The target is an iron-sulphur-binding reductase from Flavobacteriales, possibly just one domain of it. The site is a surface of helices and loops that mixes hydrophobic side chains with many lysines.

Target sequence: MSELIKVPTAAEFIAQGKTPEVLFWVGCSGSFDDRSKKITKAFVKLLNKAGVEFAVLGAEESCTGDPAKRAGNEFLFQMQAMMNIEVLNGYEIKKIVTACPHCFNTLKNEYPELGGNYEVIHHTSFLKDLIANGKLTISGGKFKGKKSLITILVI

Starting binder, a 70-residue minibinder: GENPSDEFDEEEIEIIFEIFEEFIEENGEDEEIRKLINELFKSFEKGGNDEKIDELIQKLIKIIQEFLSN

Predicted starting complex, target first:
Amino acid sequence: MSELIKVPTAAEFIAQGKTPEVLFWVGCSGSFDDRSKKITKAFVKLLNKAGVEFAVLGAEESCTGDPAKRAGNEFLFQMQAMMNIEVLNGYEIKKIVTACPHCFNTLKNEYPELGGNYEVIHHTSFLKDLIANGKLTISGGKFKGKKSLITILVI
Amino acid sequence: GENPSDEFDEEEIEIIFEIFEEFIEENGEDEEIRKLINELFKSFEKGGNDEKIDELIQKLIKIIQEFLSN
Repeated sequence: MSELIKVPTAAEFIAQGKTPEVLFWVGCSGSFDDRSKKITKAFVKLLNKAGVEFAVLGAEESCTGDPAKRAGNEFLFQMQAMMNIEVLNGYEIKKIVTACPHCFNTLKNEYPELGGNYEVIHHTSFLKDLIANGKLTISGGKFKGKKSLITILVI
Repeated sequence: GENPSDEFDEEEIEIIFEIFEEFIEENGEDEEIRKLINELFKSFEKGGNDEKIDELIQKLIKIIQEFLSN
């Protein structure tokens, strides 16, 4: 029986009268390759192991608008961004973690001009804090696929 | 509670290793870290003694976790 992965939504937190520690911004699904999806699943598993009370927007999350902005379509960017900001502010989200560099930049540096003011954290920085605070322990762990780790380390 | 399993799958290891790479880039001048990396290179070039490589990896992990905990 496979391990159960917990991915609660912001709506589920509200229904329970709870406030999540952080919102995990998964990223624009139409832009992600298979490696990015694997990284996302792995990050969620690590959050579960560390006992982090995180939420996702799930179906309420839309593209950040970064591709539209890169293409010079400011109107489309602002429309997409305002949709996400309305959802985020409706849940009173203050803190966001993401593994997507483009989403990180857009949420952190572009959304404030549109009224979306959030503390945006890169996933590796968030994990470093969990390790520093003792919520995630890596010493003494078994590392399945050691050959892959050695290859990365050497290169 | 306690973590019922200390095993990390390959994808989890890749993310944890991104943290290690950043740490090594920031602290690669440290003599102990350089020595461990050089020992890993030598062990890997010799065709890899799995027991020795495991020992060196665990030493590196312990050092990184201690730095992050301080």

Every structure and outcome here comes from prediction, so the effects on binding are plausible estimates and not measurements. Each step mutates the parent, the best binder so far.

Problem: The starting binder has no reliably modelled position on the target. What does E to D at position 11, in its first helix, do?

Solution: The variant is predicted to bind more tightly and becomes the parent. It now settles into a definite pose, with D11 just brushing the target's K38 and A42. The side chain is one carbon shorter and still acidic, but such light contact does little to explain the gain.

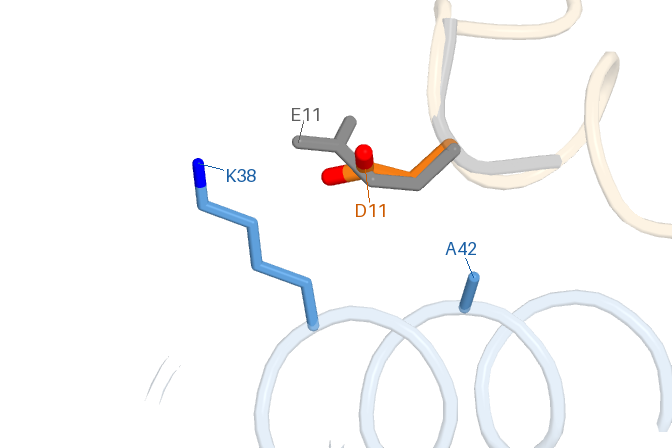
E to D at position 11 beside target K38 and A42, with the old side chain gray, the new one orange and target residues blue. Dashes in these pictures mark polar contacts in a single prediction; the description keeps to bonds found in a majority of the models.

Problem: What follows from P to L at position 4, in the opening loop, with E to T at position 22, in the first helix?

Solution: This is a poorer predicted binder, with no dependable pose, so the parent stays. P4 only grazes the target's K49, whereas E22 lies against the target's K128 and forms a salt bridge with it. Threonine is short and neutral, so losing that pair is a plausible cause, though the mutations are not tested separately.

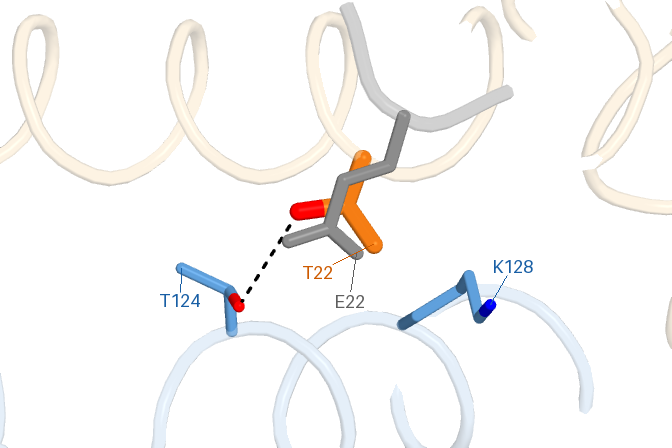
E to T at position 22, with target T124 and K128.

Problem: Consider I to L at position 15, in the first helix, and I to F at position 61, in the third. How does the binder fare?

Solution: It is predicted to bind more tightly, and both mutations carry forward. L15 keeps isoleucine's contacts with target A42, F43 and L46 and adds H123 and L127, suggesting that a branch farther from the backbone suits this mostly hydrophobic patch. F61 keeps target I138 but gives up S139 and F143. Elsewhere, the binder's E18 gains a salt bridge to target R35. Neither mutation can take the credit alone.

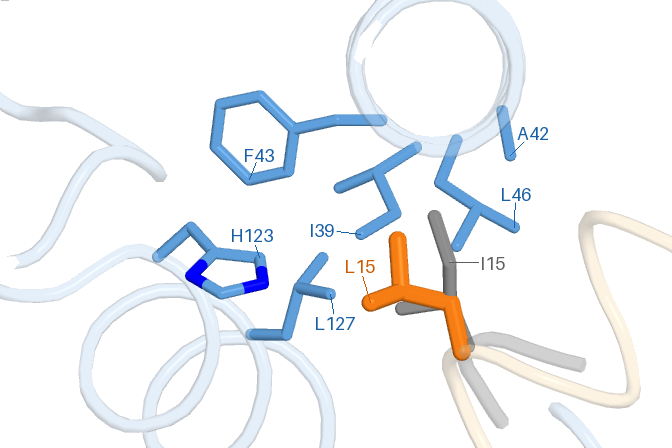
I to L at position 15, among target A42, F43, L46, H123 and L127.

Problem: What about E to I at position 10, in the first helix, with I to W at position 57, in the third?

Solution: Predicted binding is far weaker, and the pair is dropped. In the parent, E10 hydrogen-bonds to target S148 and I57 rests on target F143. The variant cannot be placed reliably. Isoleucine's side chain cannot make that bond and tryptophan may be too bulky; either could be responsible.

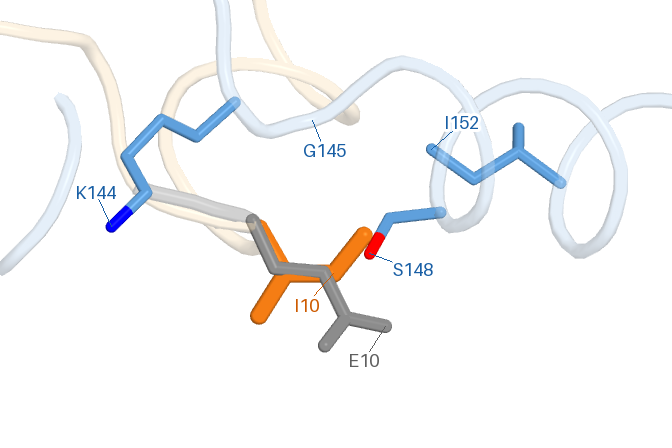
E to I at position 10, near target K144, S148 and I152.

Problem: How does Q to R at position 65, in the third helix, affect the design?

Solution: It is predicted to bind far more weakly and is discarded. Q65 hydrogen-bonds to the target backbone at I131, I138 and S139 and packs against the latter two. With arginine, no clear pose emerges. Glutamine's amide both donates and accepts hydrogen bonds, while the longer, charged arginine only donates, so it probably cannot fit the same backbone groups.

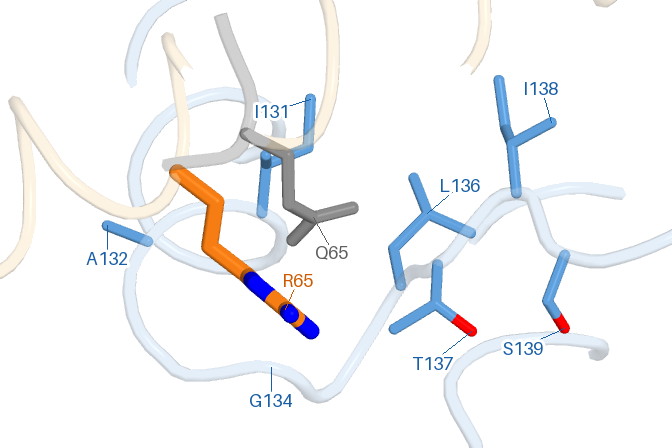
Q to R at position 65, with target I131, I138 and S139.

Problem: Farther along that helix, what does L to M at position 68 do?

Solution: The result is a poorer predicted binder, and leucine stays. Both side chains lie against target K128, I131 and A132, so the contacts do not explain the loss. Perhaps flexible methionine fills the space less snugly than branched leucine.

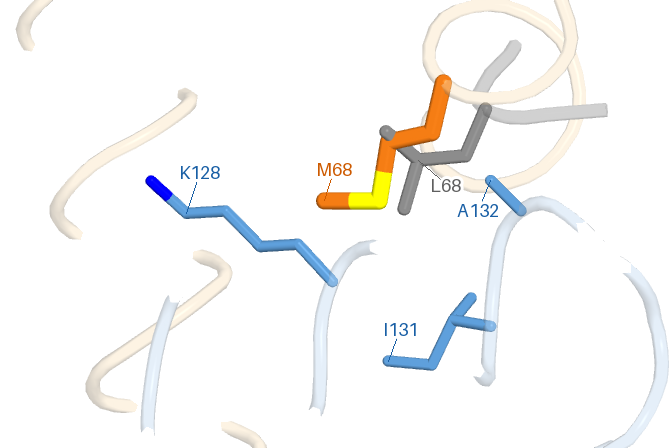
L to M at position 68, against target K128, I131 and A132.

Problem: Now take D to L at position 54, also in the third helix. What changes?

Solution: The variant is predicted to bind much more weakly, so it is set aside. D54 only skims target F143, yet with leucine the pose becomes uncertain. That slight contact cannot account for the drop. One possibility is that an acid suits this lysine-rich target loop better than a hydrocarbon does.

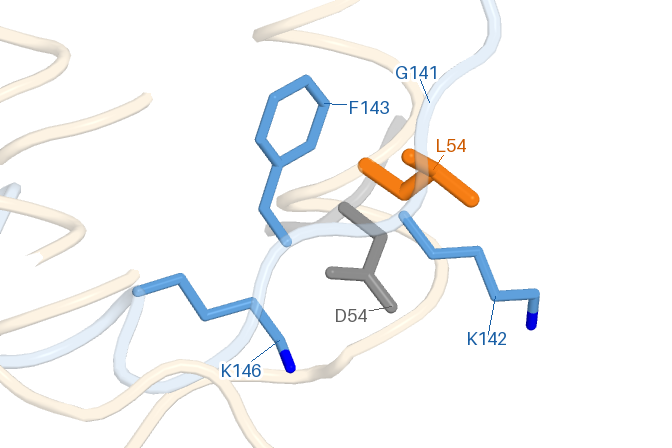
D to L at position 54, with the variant laid onto the earlier pose near target K142, F143 and K146.

Problem: What comes of F to I at position 17 and F to M at position 20, both in the first helix?

Solution: Together they give a poorer predicted binder and are not kept. F17 lies on target I152 and L153, while I17 touches L149, I150 and L153. M20 reaches target L153, where F20 has no lasting contact. Meanwhile the binder's F8, D11 and E12 lose packing on target G141, K38 and A42, respectively. Removing two rings may loosen the fit despite the new contacts.

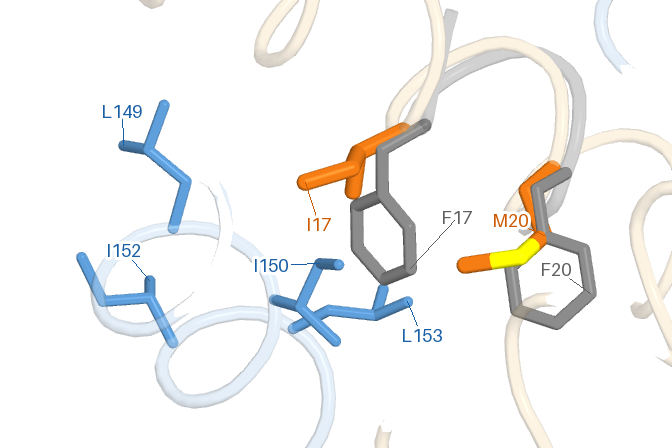
F to I at position 17 and F to M at position 20, with target L149, I150, I152 and L153.

Problem: In the second helix, what is the effect of L to R at position 40?

Solution: Predicted binding becomes far weaker, and the parent stands. L40 packs against target I150, but R40 finds no stable partner. The binder shifts, and its L15 and I16 lose target H123 and I138, respectively. A charged side chain is probably ill suited to this hydrophobic stretch.

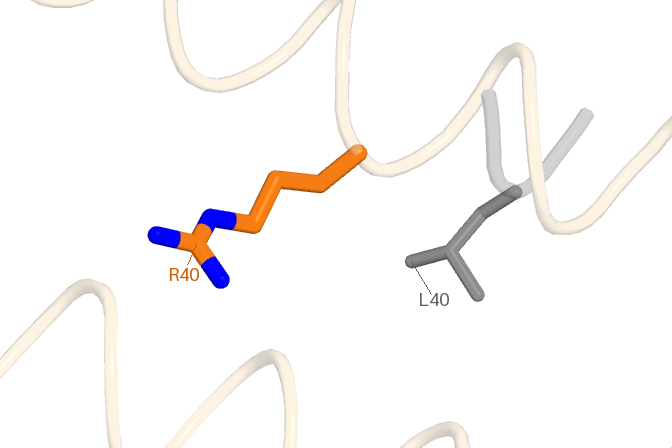
L to R at position 40, with the old binder laid onto the new pose and no target residue near enough to draw.

Problem: Suppose E to L at position 12, in the first helix, accompanies L to Y at position 68. What happens?

Solution: This is a far poorer predicted binder, with no convincing pose, and is rejected. E12 lies along target A42, K45 and L46 and forms a salt bridge with K49, which leucine cannot do. Tyrosine may also crowd target K128, I131 and A132, where L68 sits.

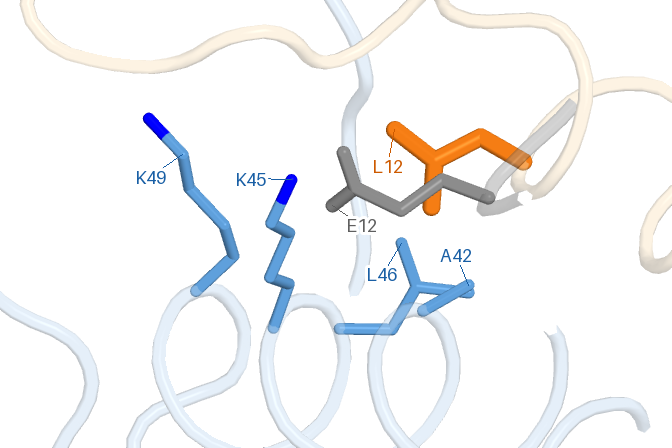
E to L at position 12, with target A42, K45, L46 and K49.

Problem: And E to D at position 12 with L to F at position 68?

Solution: Again the variant is predicted to bind far more weakly and is dropped. Its pose is unresolved. Aspartate keeps the charge but may be too short both to pack and to reach target K49. A ring at binder position 68 could equally be the trouble.

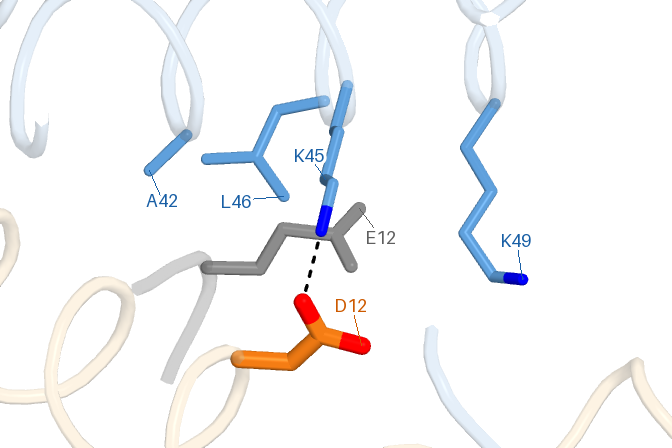
E to D at position 12, with target A42, K45, L46 and K49.

Problem: How does the binder respond to E to Q at position 12 with Q to N at position 65?

Solution: It is a much poorer predicted binder, so neither mutation stays. Q12 still packs on target A42, K45 and L46 but lacks the salt bridge to K49. N65 still touches target I138 and S139 but loses the backbone hydrogen bonds. Packing seems insufficient without the right charge at one position, the right reach at the other, or both.

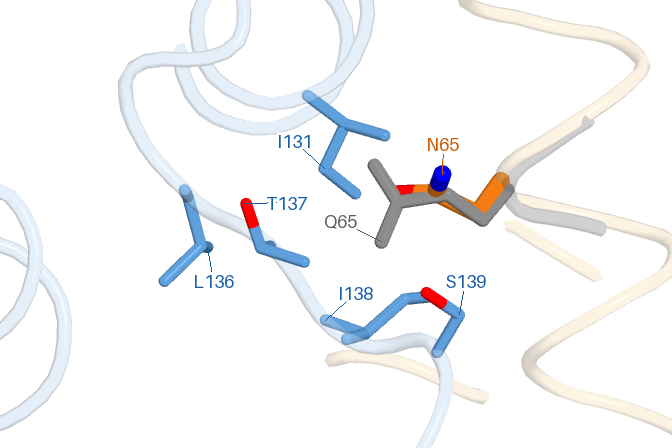
Q to N at position 65, with target I131, I138 and S139.

Problem: What results from E to A at position 7, in the opening loop, with F to L at position 23, in the first helix?

Solution: The design is predicted to bind far more tightly and becomes the parent. A7 keeps the backbone hydrogen bond to target K49 and the packing on K144, and adds K142. L23 rests against target K128, whereas F23 has no consistent contact. The binder's D9 and D54 also gain packing on target K144 and F143, respectively, and its E10 bonds to the backbone of target S148, though a few other contacts go. Smaller side chains may let the binder seat better, but their separate shares are unknown.

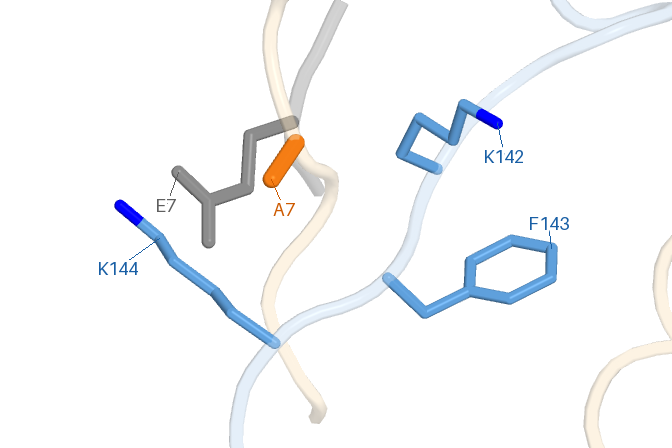
E to A at position 7, beside target K142, F143 and K144.

Problem: On this parent, what does E to M at position 18, in the first helix, do with Q to R at position 65?

Solution: Predicted binding is much weaker, and both are discarded. E18 grazes target I39, H123 and T124, and M18 only R35. R65 loses glutamine's backbone bonds and merely brushes target I131 and T137, and the binder shifts. Arginine is the likelier cause, given its earlier effect alone.

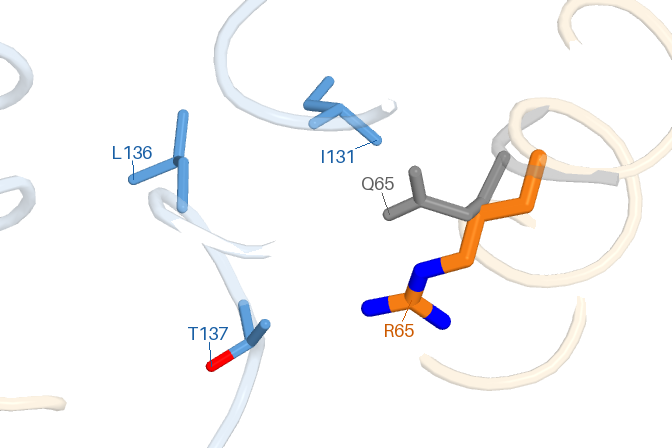
Q to R at position 65, with the old binder laid onto the new pose near target I131, L136 and T137.

Problem: What about Q to D at position 58, in the third helix?

Solution: The variant is predicted to bind far more weakly, so glutamine stays. Q58 bonds to the backbone of target G141 and packs on F143. D58 bonds to the backbone of target G140 instead and loses that packing. The shorter acid may pull the binder out of register, since the pose moves and its F8, D9 and E10 each lose a contact.

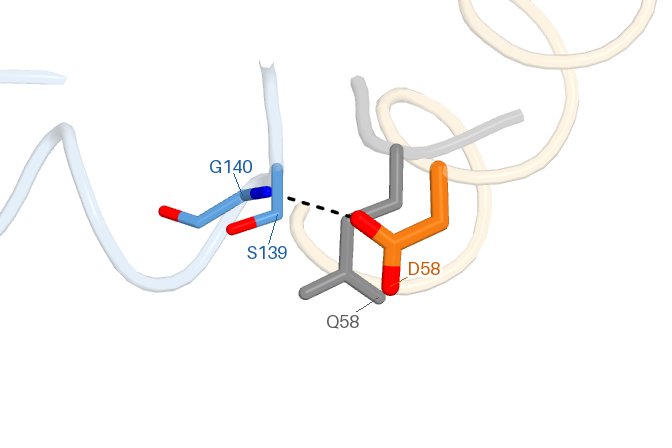
Q to D at position 58, with the old binder laid onto the new pose near target S139 and G140.

Problem: How do P to Y at position 4 and L to M at position 68 fare together?

Solution: They make a far poorer predicted binder, with no trustworthy pose, and are dropped. P4 has no regular target contact, though proline may stiffen the binder's loop. L68 sits on target K128, I131 and A132, and methionine there is unfavorable even alone in an earlier parent, so both may contribute.

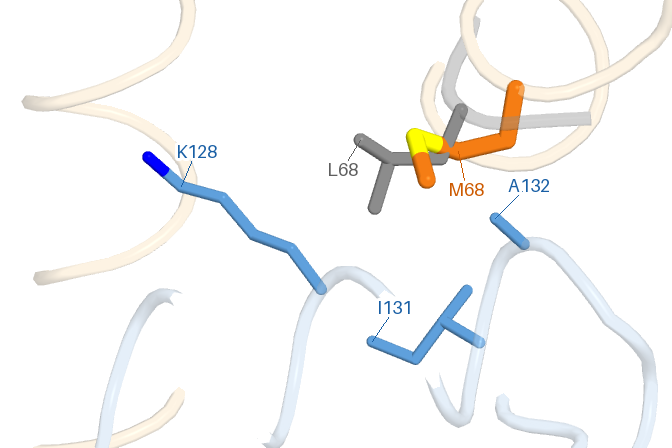
L to M at position 68, with the variant laid onto the earlier pose near target K128, I131 and A132.

Problem: What follows from I to V at position 19, in the first helix, with Q to R at position 65?

Solution: The pair is predicted to bind much more weakly and is not kept. V19 retains isoleucine's contacts with target T124, L127 and K128. R65 packs on target I138 and S139 but makes none of glutamine's backbone bonds, and the pose shifts. This again points to position 65, although the smaller valine may add to the loss.

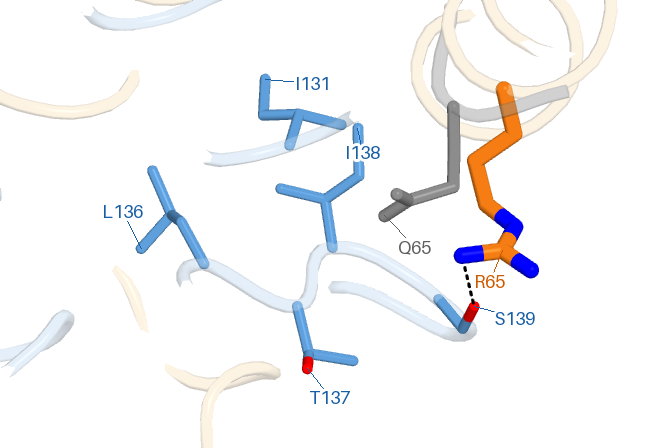
Q to R at position 65, with target I131, I138 and S139.

The best design carries E to A at position 7, E to D at 11, I to L at 15, F to L at 23 and I to F at 61. It is a far better predicted binder than the start, with a confidently modelled interface.

Final sequence: GENPSDAFDEDEIELIFEIFEELIEENGEDEEIRKLINELFKSFEKGGNDEKIDELIQKLFKIIQEFLSN

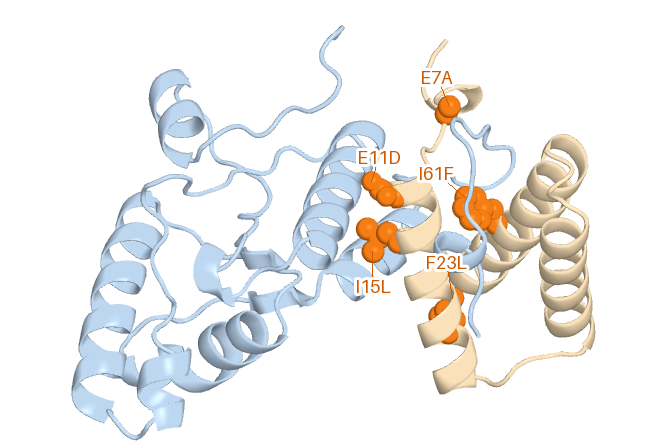
The final complex, with the target pale blue, the binder pale orange and side chains that differ from the start as orange spheres.

What, then, does this target want? The predictions favor a broad hydrophobic face. Binder F8, L15, I16 and I19 together cover target A42, F43, L46, L127 and I138. Binder I13, I57 and F61 meet target F143, while F17, L40, F41 and F44 cover target L149, I152 and L153. Leucine suits binder positions 23 and 68, beside target K128, and alanine suits position 7.

Around that face, the predictions favor acids paired with the target's lysines: D9 with K45, E12 with K49, E22 and E26 with K128, and D54 with K147. They also favor glutamines at binder positions 58 and 65, long enough to bond to the target's backbone. They disfavor arginine at 40 or 65, aspartate at 58, leucine at 54 and methionine at 68. Replacing the binder's glutamates at 10, 12 or 22, or putting a ring at 57 or 68, also looks unfavorable, though that evidence comes only from paired mutations.